The target is a fimbrial-type adhesion domain-containing protein from Winslowiella iniecta.

Target sequence: MKKVFTTLGALAALVMAQQAFAADGTVNFTGSIVNAPCNVIIGDLNQTVQLGQVRTAKFTAVGSKSDPQPFSIKLENCDISGTDPLTKVTIQFDGDPVPGPGTGNSTLFGVGLATSAAKNVGVEIADYRTNTRINNGVPSAVFDLAPGQTTLRFISSYVSTAAAVIPGTGNATAQFSLVYQ

The site spans a set of strands and the loops beside them. The strands supply P70, K88, T151, R153 and I155, among others, while the loops supply P68, I80, Y128 to T130 and D144 to P147. The binder is a 69-residue minibinder that meets this surface with two helices and the loop joining them.

Starting design: DEEKAKIVVKNIKEDLEELEAMKKDPNAKEENIQSRIKDILAILQLLKGMGDEEKVKELMKEFLEIMAQ

This is the structural model for those sequences.
């Protein structure tokens, strides 16, 4: 009887000791350190472009587009000084492609495979200067760096990939990468 | 439409400011300045197609003033 009570008291003490430590909370800090002539402004590191509500009636044939929506990626602190400086930049956008065998599907950004997602439509990114598609996974045409600030300008639209667009959510995600030269 | 034209005008003004900064900087390469000029002229042509000829004349004057520096 006495040995059993002593053993139970020791187990209770071990459980209480395991509860003696806890942090009150967590703060996460994110960012990066880069070796580049410029940095992207903080507001453009993770931006959302509103393509709006687009009626299926807008898509009258394969390759029909919604109204283009402009967006930009602004570079700051651009330094073209020194010997043999980097003065040019290209951008590449990477994301999930539009699924299926349709022509050009791999050059567009897919809106996901959820049952609630729209079908037979993708997101185009184009160069604002030429209205030329920047293909998913392919470097853009060259942009020249201005000292101080340099603005990379684009337009985006929904593009139908088949005759009948099926309504649903139209959310695409792309990561971008900059290569200076 | 009028709202789209206002965006294009704003973009041209920002691009002109960037061009002016390039022309003032002794490190800016002439080939890069010429490429920026080509880009600005293409966007001015877009604005002309939208029908705001008075704004195109104003922005062209500003562009030519920068080029004369």
């Amino acid at each position: 009887m006495k040995k059993v009570f002593t053993t139970l008291g020791a187990l209770a003490a071990l459980v209480m000791a395991q509860q003696a430590f806890a942090a009150d909370g967590t703060v996460n800090f994110t960012g990066s350190i880069v070796n580049a002539p410029c940095n992207v402004i903080i507001g453009d590191l993770n931006q959302t472009v509103q393509l709006g509500q687009v009626r299926t009636a807008k898509f009258t044939a394969v390759g029909s587009k919604s109204d283009p929506q402009p967006f930009s990626i602004k570079l700051e602190n651009c330094d073209i000084s020194g010997t043999d400086p980097l003065t040019k930049v290209t951008i590449q956008f990477d994301g999930d492609p539009v699924p299926g065998p349709g022509t050009g599907n791999s050059t567009l950004f897919g809106v996901g495979l959820a049952t609630s997602a729209a079908k037979n439509v993708g997101v185009e990114i184009a160069d604002y200067r030429t209205n030329t598609r920047i293909n998913n996974g392919v470097p853009s045409a060259v942009f020249d760096l201005a000292p101080g600030q340099t603005t990379l300008r684009f337009i985006s639209s929904y593009v139908s990939t088949a005759a009948a667009v099926i309504p649903g959510t139209g959310n695409a995600t792309a990561q971008f990468s900059l290569v200076y030269q | 439409d009028e709202e789209k034209a206002k965006i294009v005008v704003k973009n041209i003004k920002e691009d002109l400011e960037e061009l002016e900064a390039m022309k003032k900087d002794p490190n800016a390469k002439e080939e890069n300045i010429q490429s920026r000029i080509k880009d600005i002229l293409a966007i001015l042509q877009l604005l002309k197609g939208m029908g705001d000829e008075e704004k195109v004349k104003e922005l062209m004057k500003e562009f030519l003033e920068i080029m004369a520096q």

Every structure here is predicted, and every statement about binding is inferred from those predictions, with nothing measured. Each mutant is built on the parent, meaning the best design so far, and is compared with it. Mutations are always in the binder.

The binder with E3->A, N11->F and I43->P is a stronger predicted hit than its parent, the starting design. In the first helix, N11 hydrogen bonds to the target's Y128 and R153. F11 gives up those bonds and lies against both residues and P70, a setting that suits an aromatic ring. In the second helix, P43 keeps the old contact with the target's Y128 and adds R129. Position 3 makes no steady contact as either residue. The binder's K4 and I7 also reach the target's P68, although E18 and A21 lose some packing. Because the mutations arrive together, none can take the credit alone. All three are carried forward.

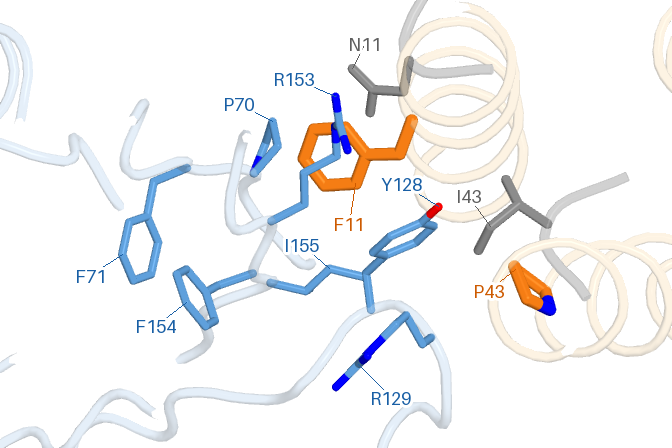
N11->F and I43->P near the target's P70, Y128, R129 and R153, with old side chains in gray, new ones in orange and target residues in blue. These views use one predicted model apiece and draw its polar contacts as dashes; a bond that most other predictions lack is treated as absent in the text.

The predicted effect of A42->M on target engagement is a reduction relative to the parent. A42, in the second helix, only grazes the target's R129, and the longer methionine does little more, brushing R129 and T130. Meanwhile, hydrogen bonds are lost from the binder's N32 to the target's T87 and from the binder's R36 to the backbone of D144. The long side chain may unsettle the helix without earning a firm contact in return. A42 stays.

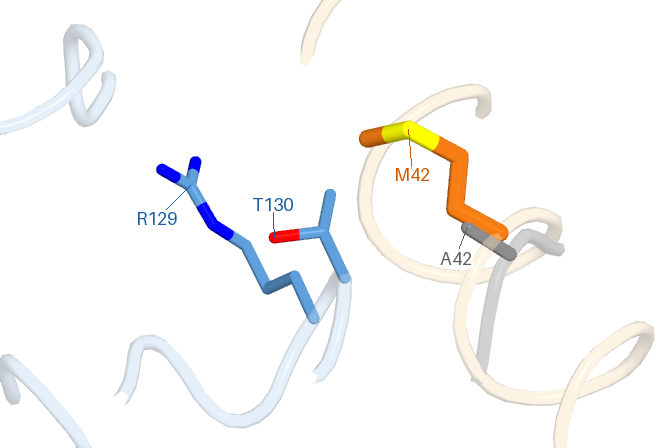
A42->M beside the target's R129 and T130.

Introduce I12->V and what you get is an improvement in predicted binding. This first-helix position hardly reaches the target's Y128 with either side chain, so its own contacts do not explain the gain. Elsewhere, the binder's A3, E18 and N27 pick up packing against P68, A146 and I80, respectively, while D15 loses its packing on Y128. Removing a methyl group may let the binder settle a little differently. V12 joins the parent.

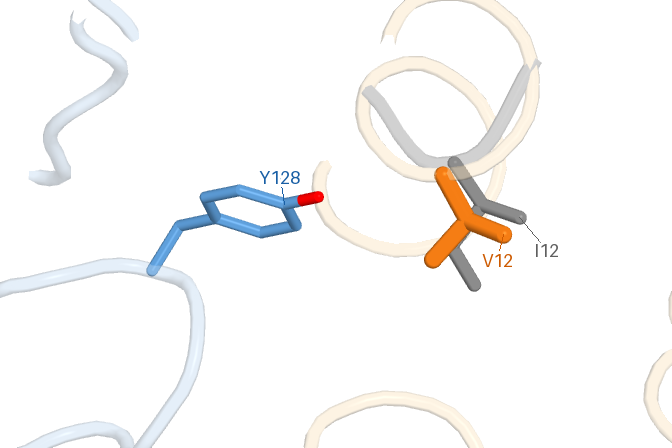
I12->V beside the target's Y128.

With D15->Q, the binder is a far weaker predicted hit than the parent. D15, in the first helix, hydrogen bonds to the target's Y128 and forms a salt bridge with R153. Glutamine keeps the hydrogen bond and packs against both residues, but a neutral amide cannot form the salt bridge. The binder's E18 also loses contacts with A146, T150 and the backbone of T151. The likely lesson is that hydrogen bonding alone does not replace a negative charge next to R153. D15 is retained.

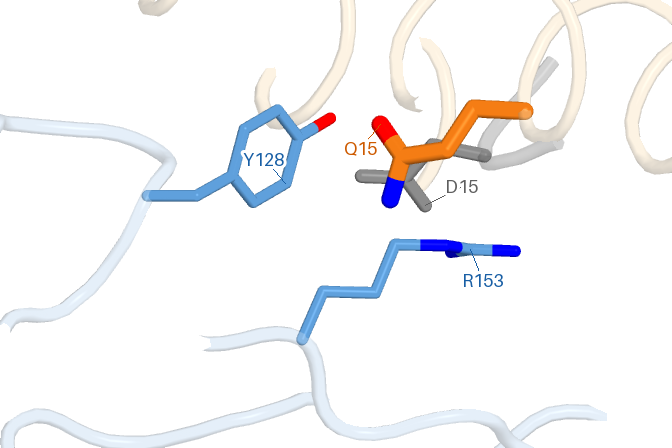
D15->Q with the target's Y128 and R153.

For L46->R, modelled target engagement is greatly reduced relative to the parent. L46, in the second helix, rests against the target's T130. Arginine instead hydrogen bonds to the backbone of Y128 and R129 and packs against N131. At the same time, the binder's K4 loses its hold on N131 and A3 leaves P68. The arginine may be displacing the start of the first helix, a reminder that new hydrogen bonds can come at a cost elsewhere. The parent keeps L46.

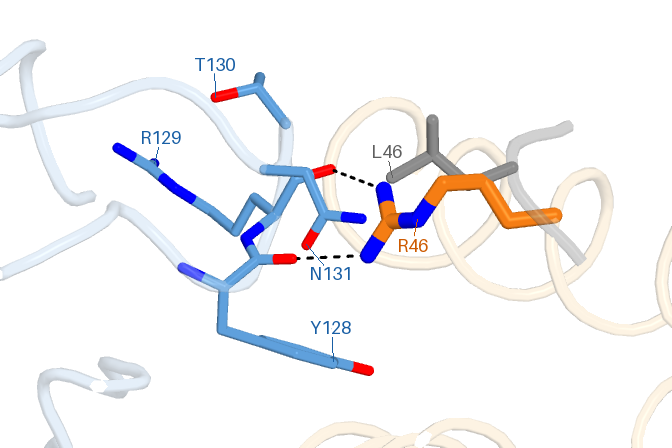
L46->R with the target's Y128, R129, T130 and N131.

Introduce F11->M and predicted binding declines sharply. The parent's ring sits among the target's P70, Y128 and R153, whereas the mutant cannot be placed on the target with confidence, so there are no new contacts to read. Methionine is hydrophobic, but it is flexible and has no flat face, which suggests that shape matters here as well as hydrophobicity. F11 stays.

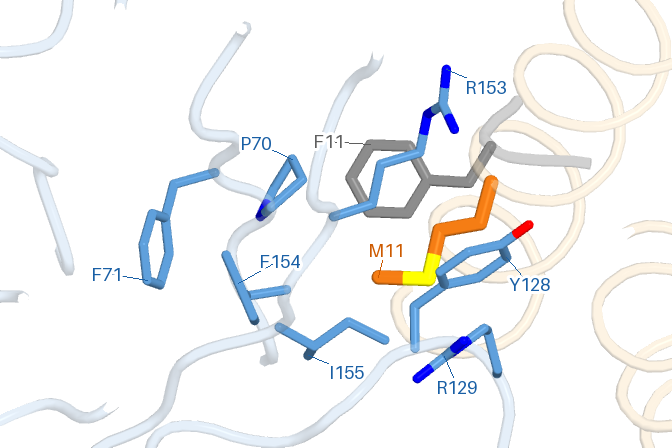
F11->M laid onto the parent's pose, among target residues including P70, Y128 and R153.

The binder carrying E14->L is a much weaker predicted hit than the parent. E14 forms a salt bridge from the first helix to the target's R153, and leucine offers neither a charge nor a side-chain hydrogen bond. No reliable binding pose emerges. Together with the result at position 15, this suggests that R153 needs both of these acidic neighbors. E14 is kept.

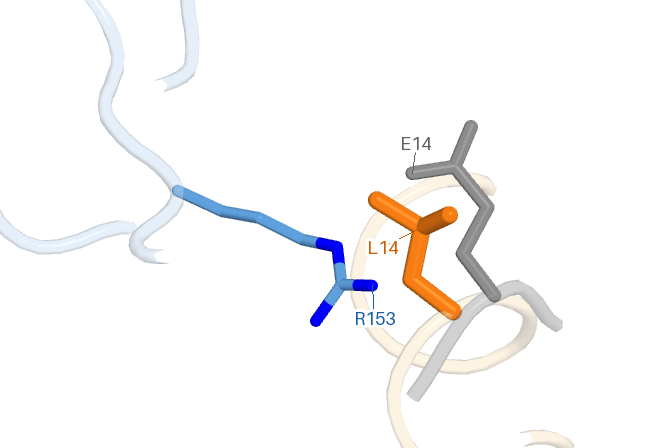
E14->L laid onto the parent's pose, beside the target's R153.

The effect of F11->E on computed target engagement is a large reduction relative to the parent. Although the target's R153 is within reach of this position, glutamate removes the ring that covers P70 and Y128, and it adds a charge close to the binder's acidic E14 and D15. The placement of the binder is again uncertain. The starting design does find a pose with asparagine here, but in the present parent the aromatic packing seems hard to replace. F11 remains.

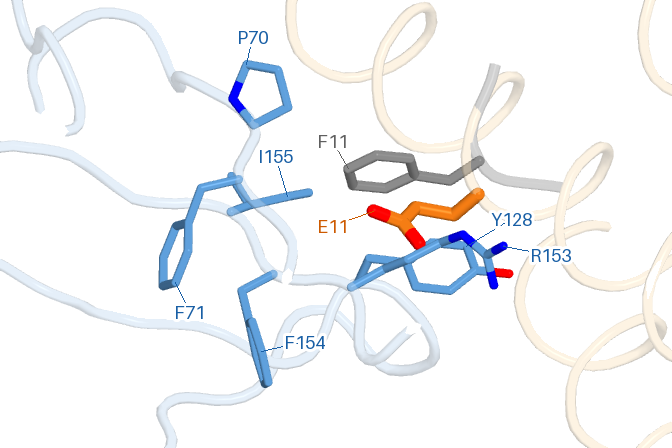
F11->E laid onto the parent's pose, with the target's P70, Y128, R153 and neighboring residues.

Make V12->E and the result is a steep decline in predicted binding. Where valine just skims the target's Y128, glutamate packs against R153 without forming a salt bridge. The binder's E14 gains a salt bridge to the target's K74 and E18 gains contacts with Q149, but K4 loses P68 and N131, and I7 loses Q69. A longer, charged side chain appears to disturb how the first helix lies, which would fit with valine also doing better than the larger isoleucine. V12 stays.

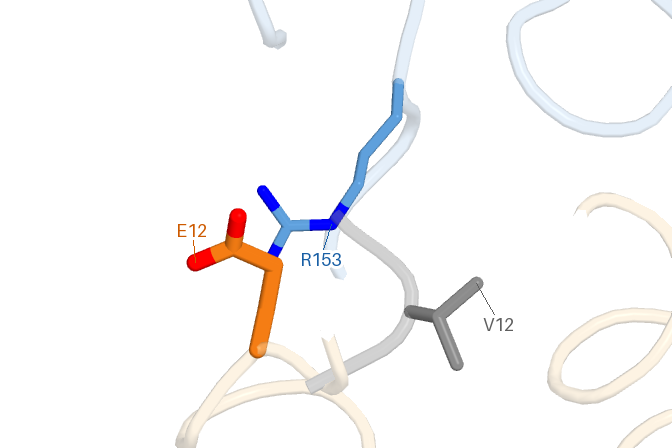
V12->E beside the target's R153, with the parent laid onto the mutant's pose.

With K4->M, the binder is a stronger predicted hit than the parent. Near the start of the first helix, K4 packs against the target's P68 and N131 and hydrogen bonds to the latter. Methionine keeps P68 and exchanges N131 for I155. Proline and isoleucine present a nonpolar surface, and covering it with an uncharged side chain is plausibly worth more than an exposed hydrogen bond. M4 is carried forward.

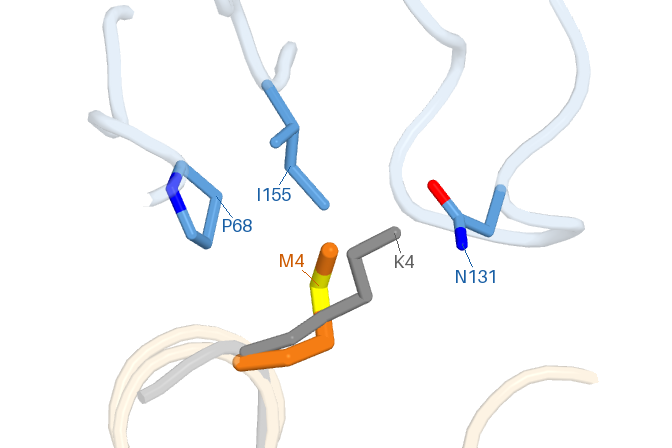
K4->M with the target's P68, N131 and I155.

Taken together, V12->I, D15->A and P43->A greatly reduce predicted target engagement relative to the parent. Isoleucine at position 12 remains on the fringe of the target's Y128. A15 loses both the hydrogen bond to Y128 and the salt bridge to R153. A43 exchanges proline's packing on Y128 and R129 for a hydrogen bond between its own backbone and that of R129. The earlier single mutants make positions 12 and 15 reasonable suspects, but this mutant cannot apportion the loss or show what P43 is worth. None of these mutations is kept.

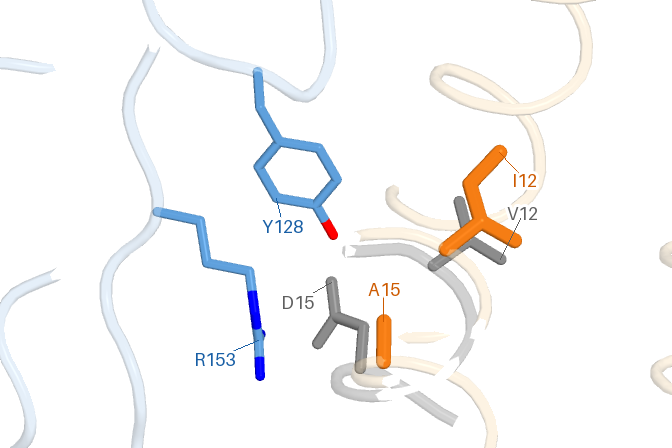
D15->A and V12->I with the target's Y128 and R153.

Introduce D39->V and you get a large decline in predicted binding. In the second helix, D39 packs against the target's R129 and forms a salt bridge with it, though it also lies near the like charge of the target's D144. Valine removes that possible repulsion but makes no steady contact of its own. The binder shifts on the target, with I7 and V8 moving onto Y128 while M4, D15 and E18 lose contacts. The salt bridge probably helps fix the binder's position. D39 stays.

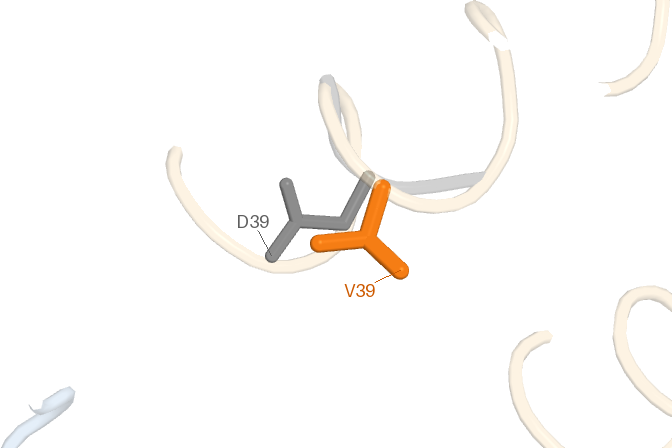
D39->V, with the parent laid onto the mutant's pose and no target residue near enough to draw.

The binder with D39->P is a far weaker predicted hit than the parent. Proline makes only a glancing contact with the target's R129, and the binder's E18 loses contacts with A146, T150 and the backbone of T151. Proline can strain a helix, but valine also fares badly here, so the simplest shared explanation is the missing salt bridge. D39 is retained.

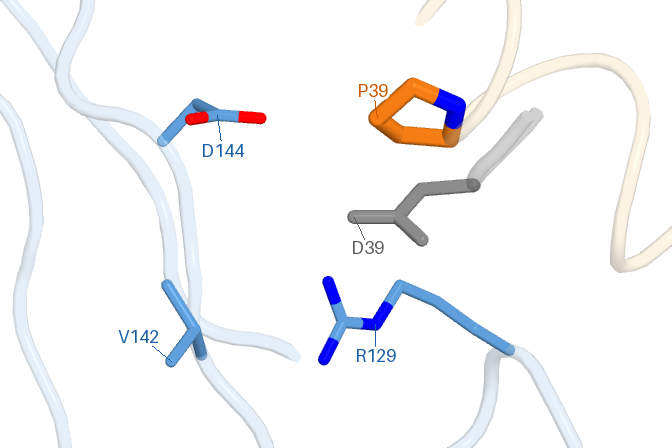
D39->P with the target's R129, V142 and D144.

With A42->I, predicted target engagement is comparable to that of the parent. Isoleucine packs against the target's T130, where alanine merely brushes R129, and the rest of the interface is unchanged. This position seems to accommodate a compact, branched side chain better than the longer methionine, yet the added contact brings no clear benefit. The parent keeps A42.

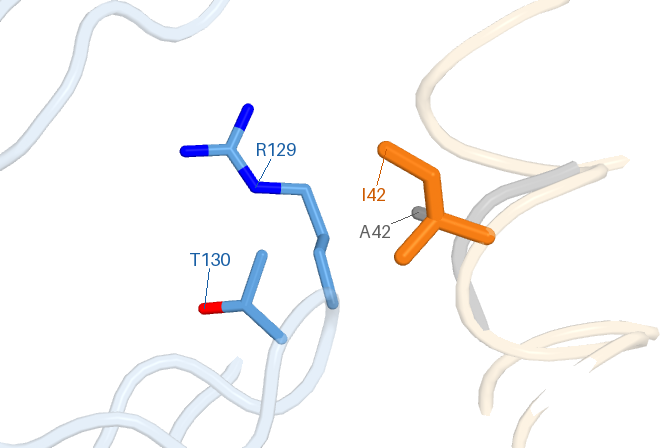
A42->I next to the target's R129 and T130.

Introduce A28->T and predicted binding improves. In the loop between the helices, alanine lightly touches the target's I80, and threonine lightly touches both I80 and P147. The binder's N32 loses its packing against D144. These small changes do not account for the gain, although threonine might help steady the loop. T28 is carried forward.

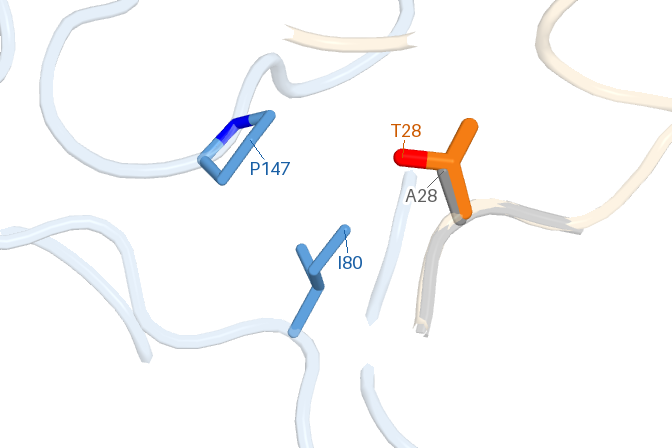
A28->T near the target's I80 and P147.

This mutant is the best design overall, combining E3->A, K4->M, N11->F, I12->V, A28->T and I43->P. It is predicted to bind far better than the starting design, and its interface is modelled with confidence.

Final design: DEAMAKIVVKFVKEDLEELEAMKKDPNTKEENIQSRIKDILAPLQLLKGMGDEEKVKELMKEFLEIMAQ

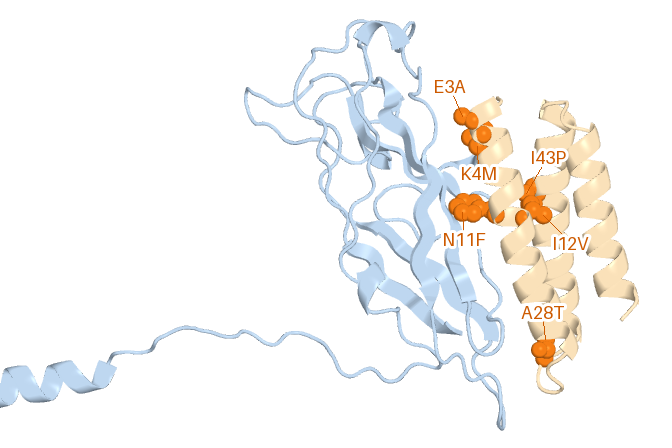
The whole final complex, with the target in pale blue, the binder in pale orange and side chains that differ from the start as orange spheres.

The predictions favor a binder that pairs nonpolar packing with precisely placed acids. On the first helix, they favor an aromatic ring at position 11 against the target's P70, Y128 and R153, and methionine at position 4, which joins I7 in covering P68 and I155. Acids at binder positions 14 and 15 pair with the target's R153, and on the second helix an acid at position 39 pairs with R129. The best design also uses E18 to reach the target's T151 and R153, E31 to pair with K88, and N32, S35 and R36 to hydrogen bond with D144, though none of these binder residues is tested by mutation. P43 packs against the target's Y128 and R129, but its own contribution is never isolated.

At the margins, the predictions favor modest side chains: valine at position 12, threonine at 28, and alanine or isoleucine at 42, with leucine retained at 46. They disfavor neutralizing positions 14, 15 or 39, replacing the ring at 11 with methionine or glutamate, and placing glutamate at 12, methionine at 42 or arginine at 46.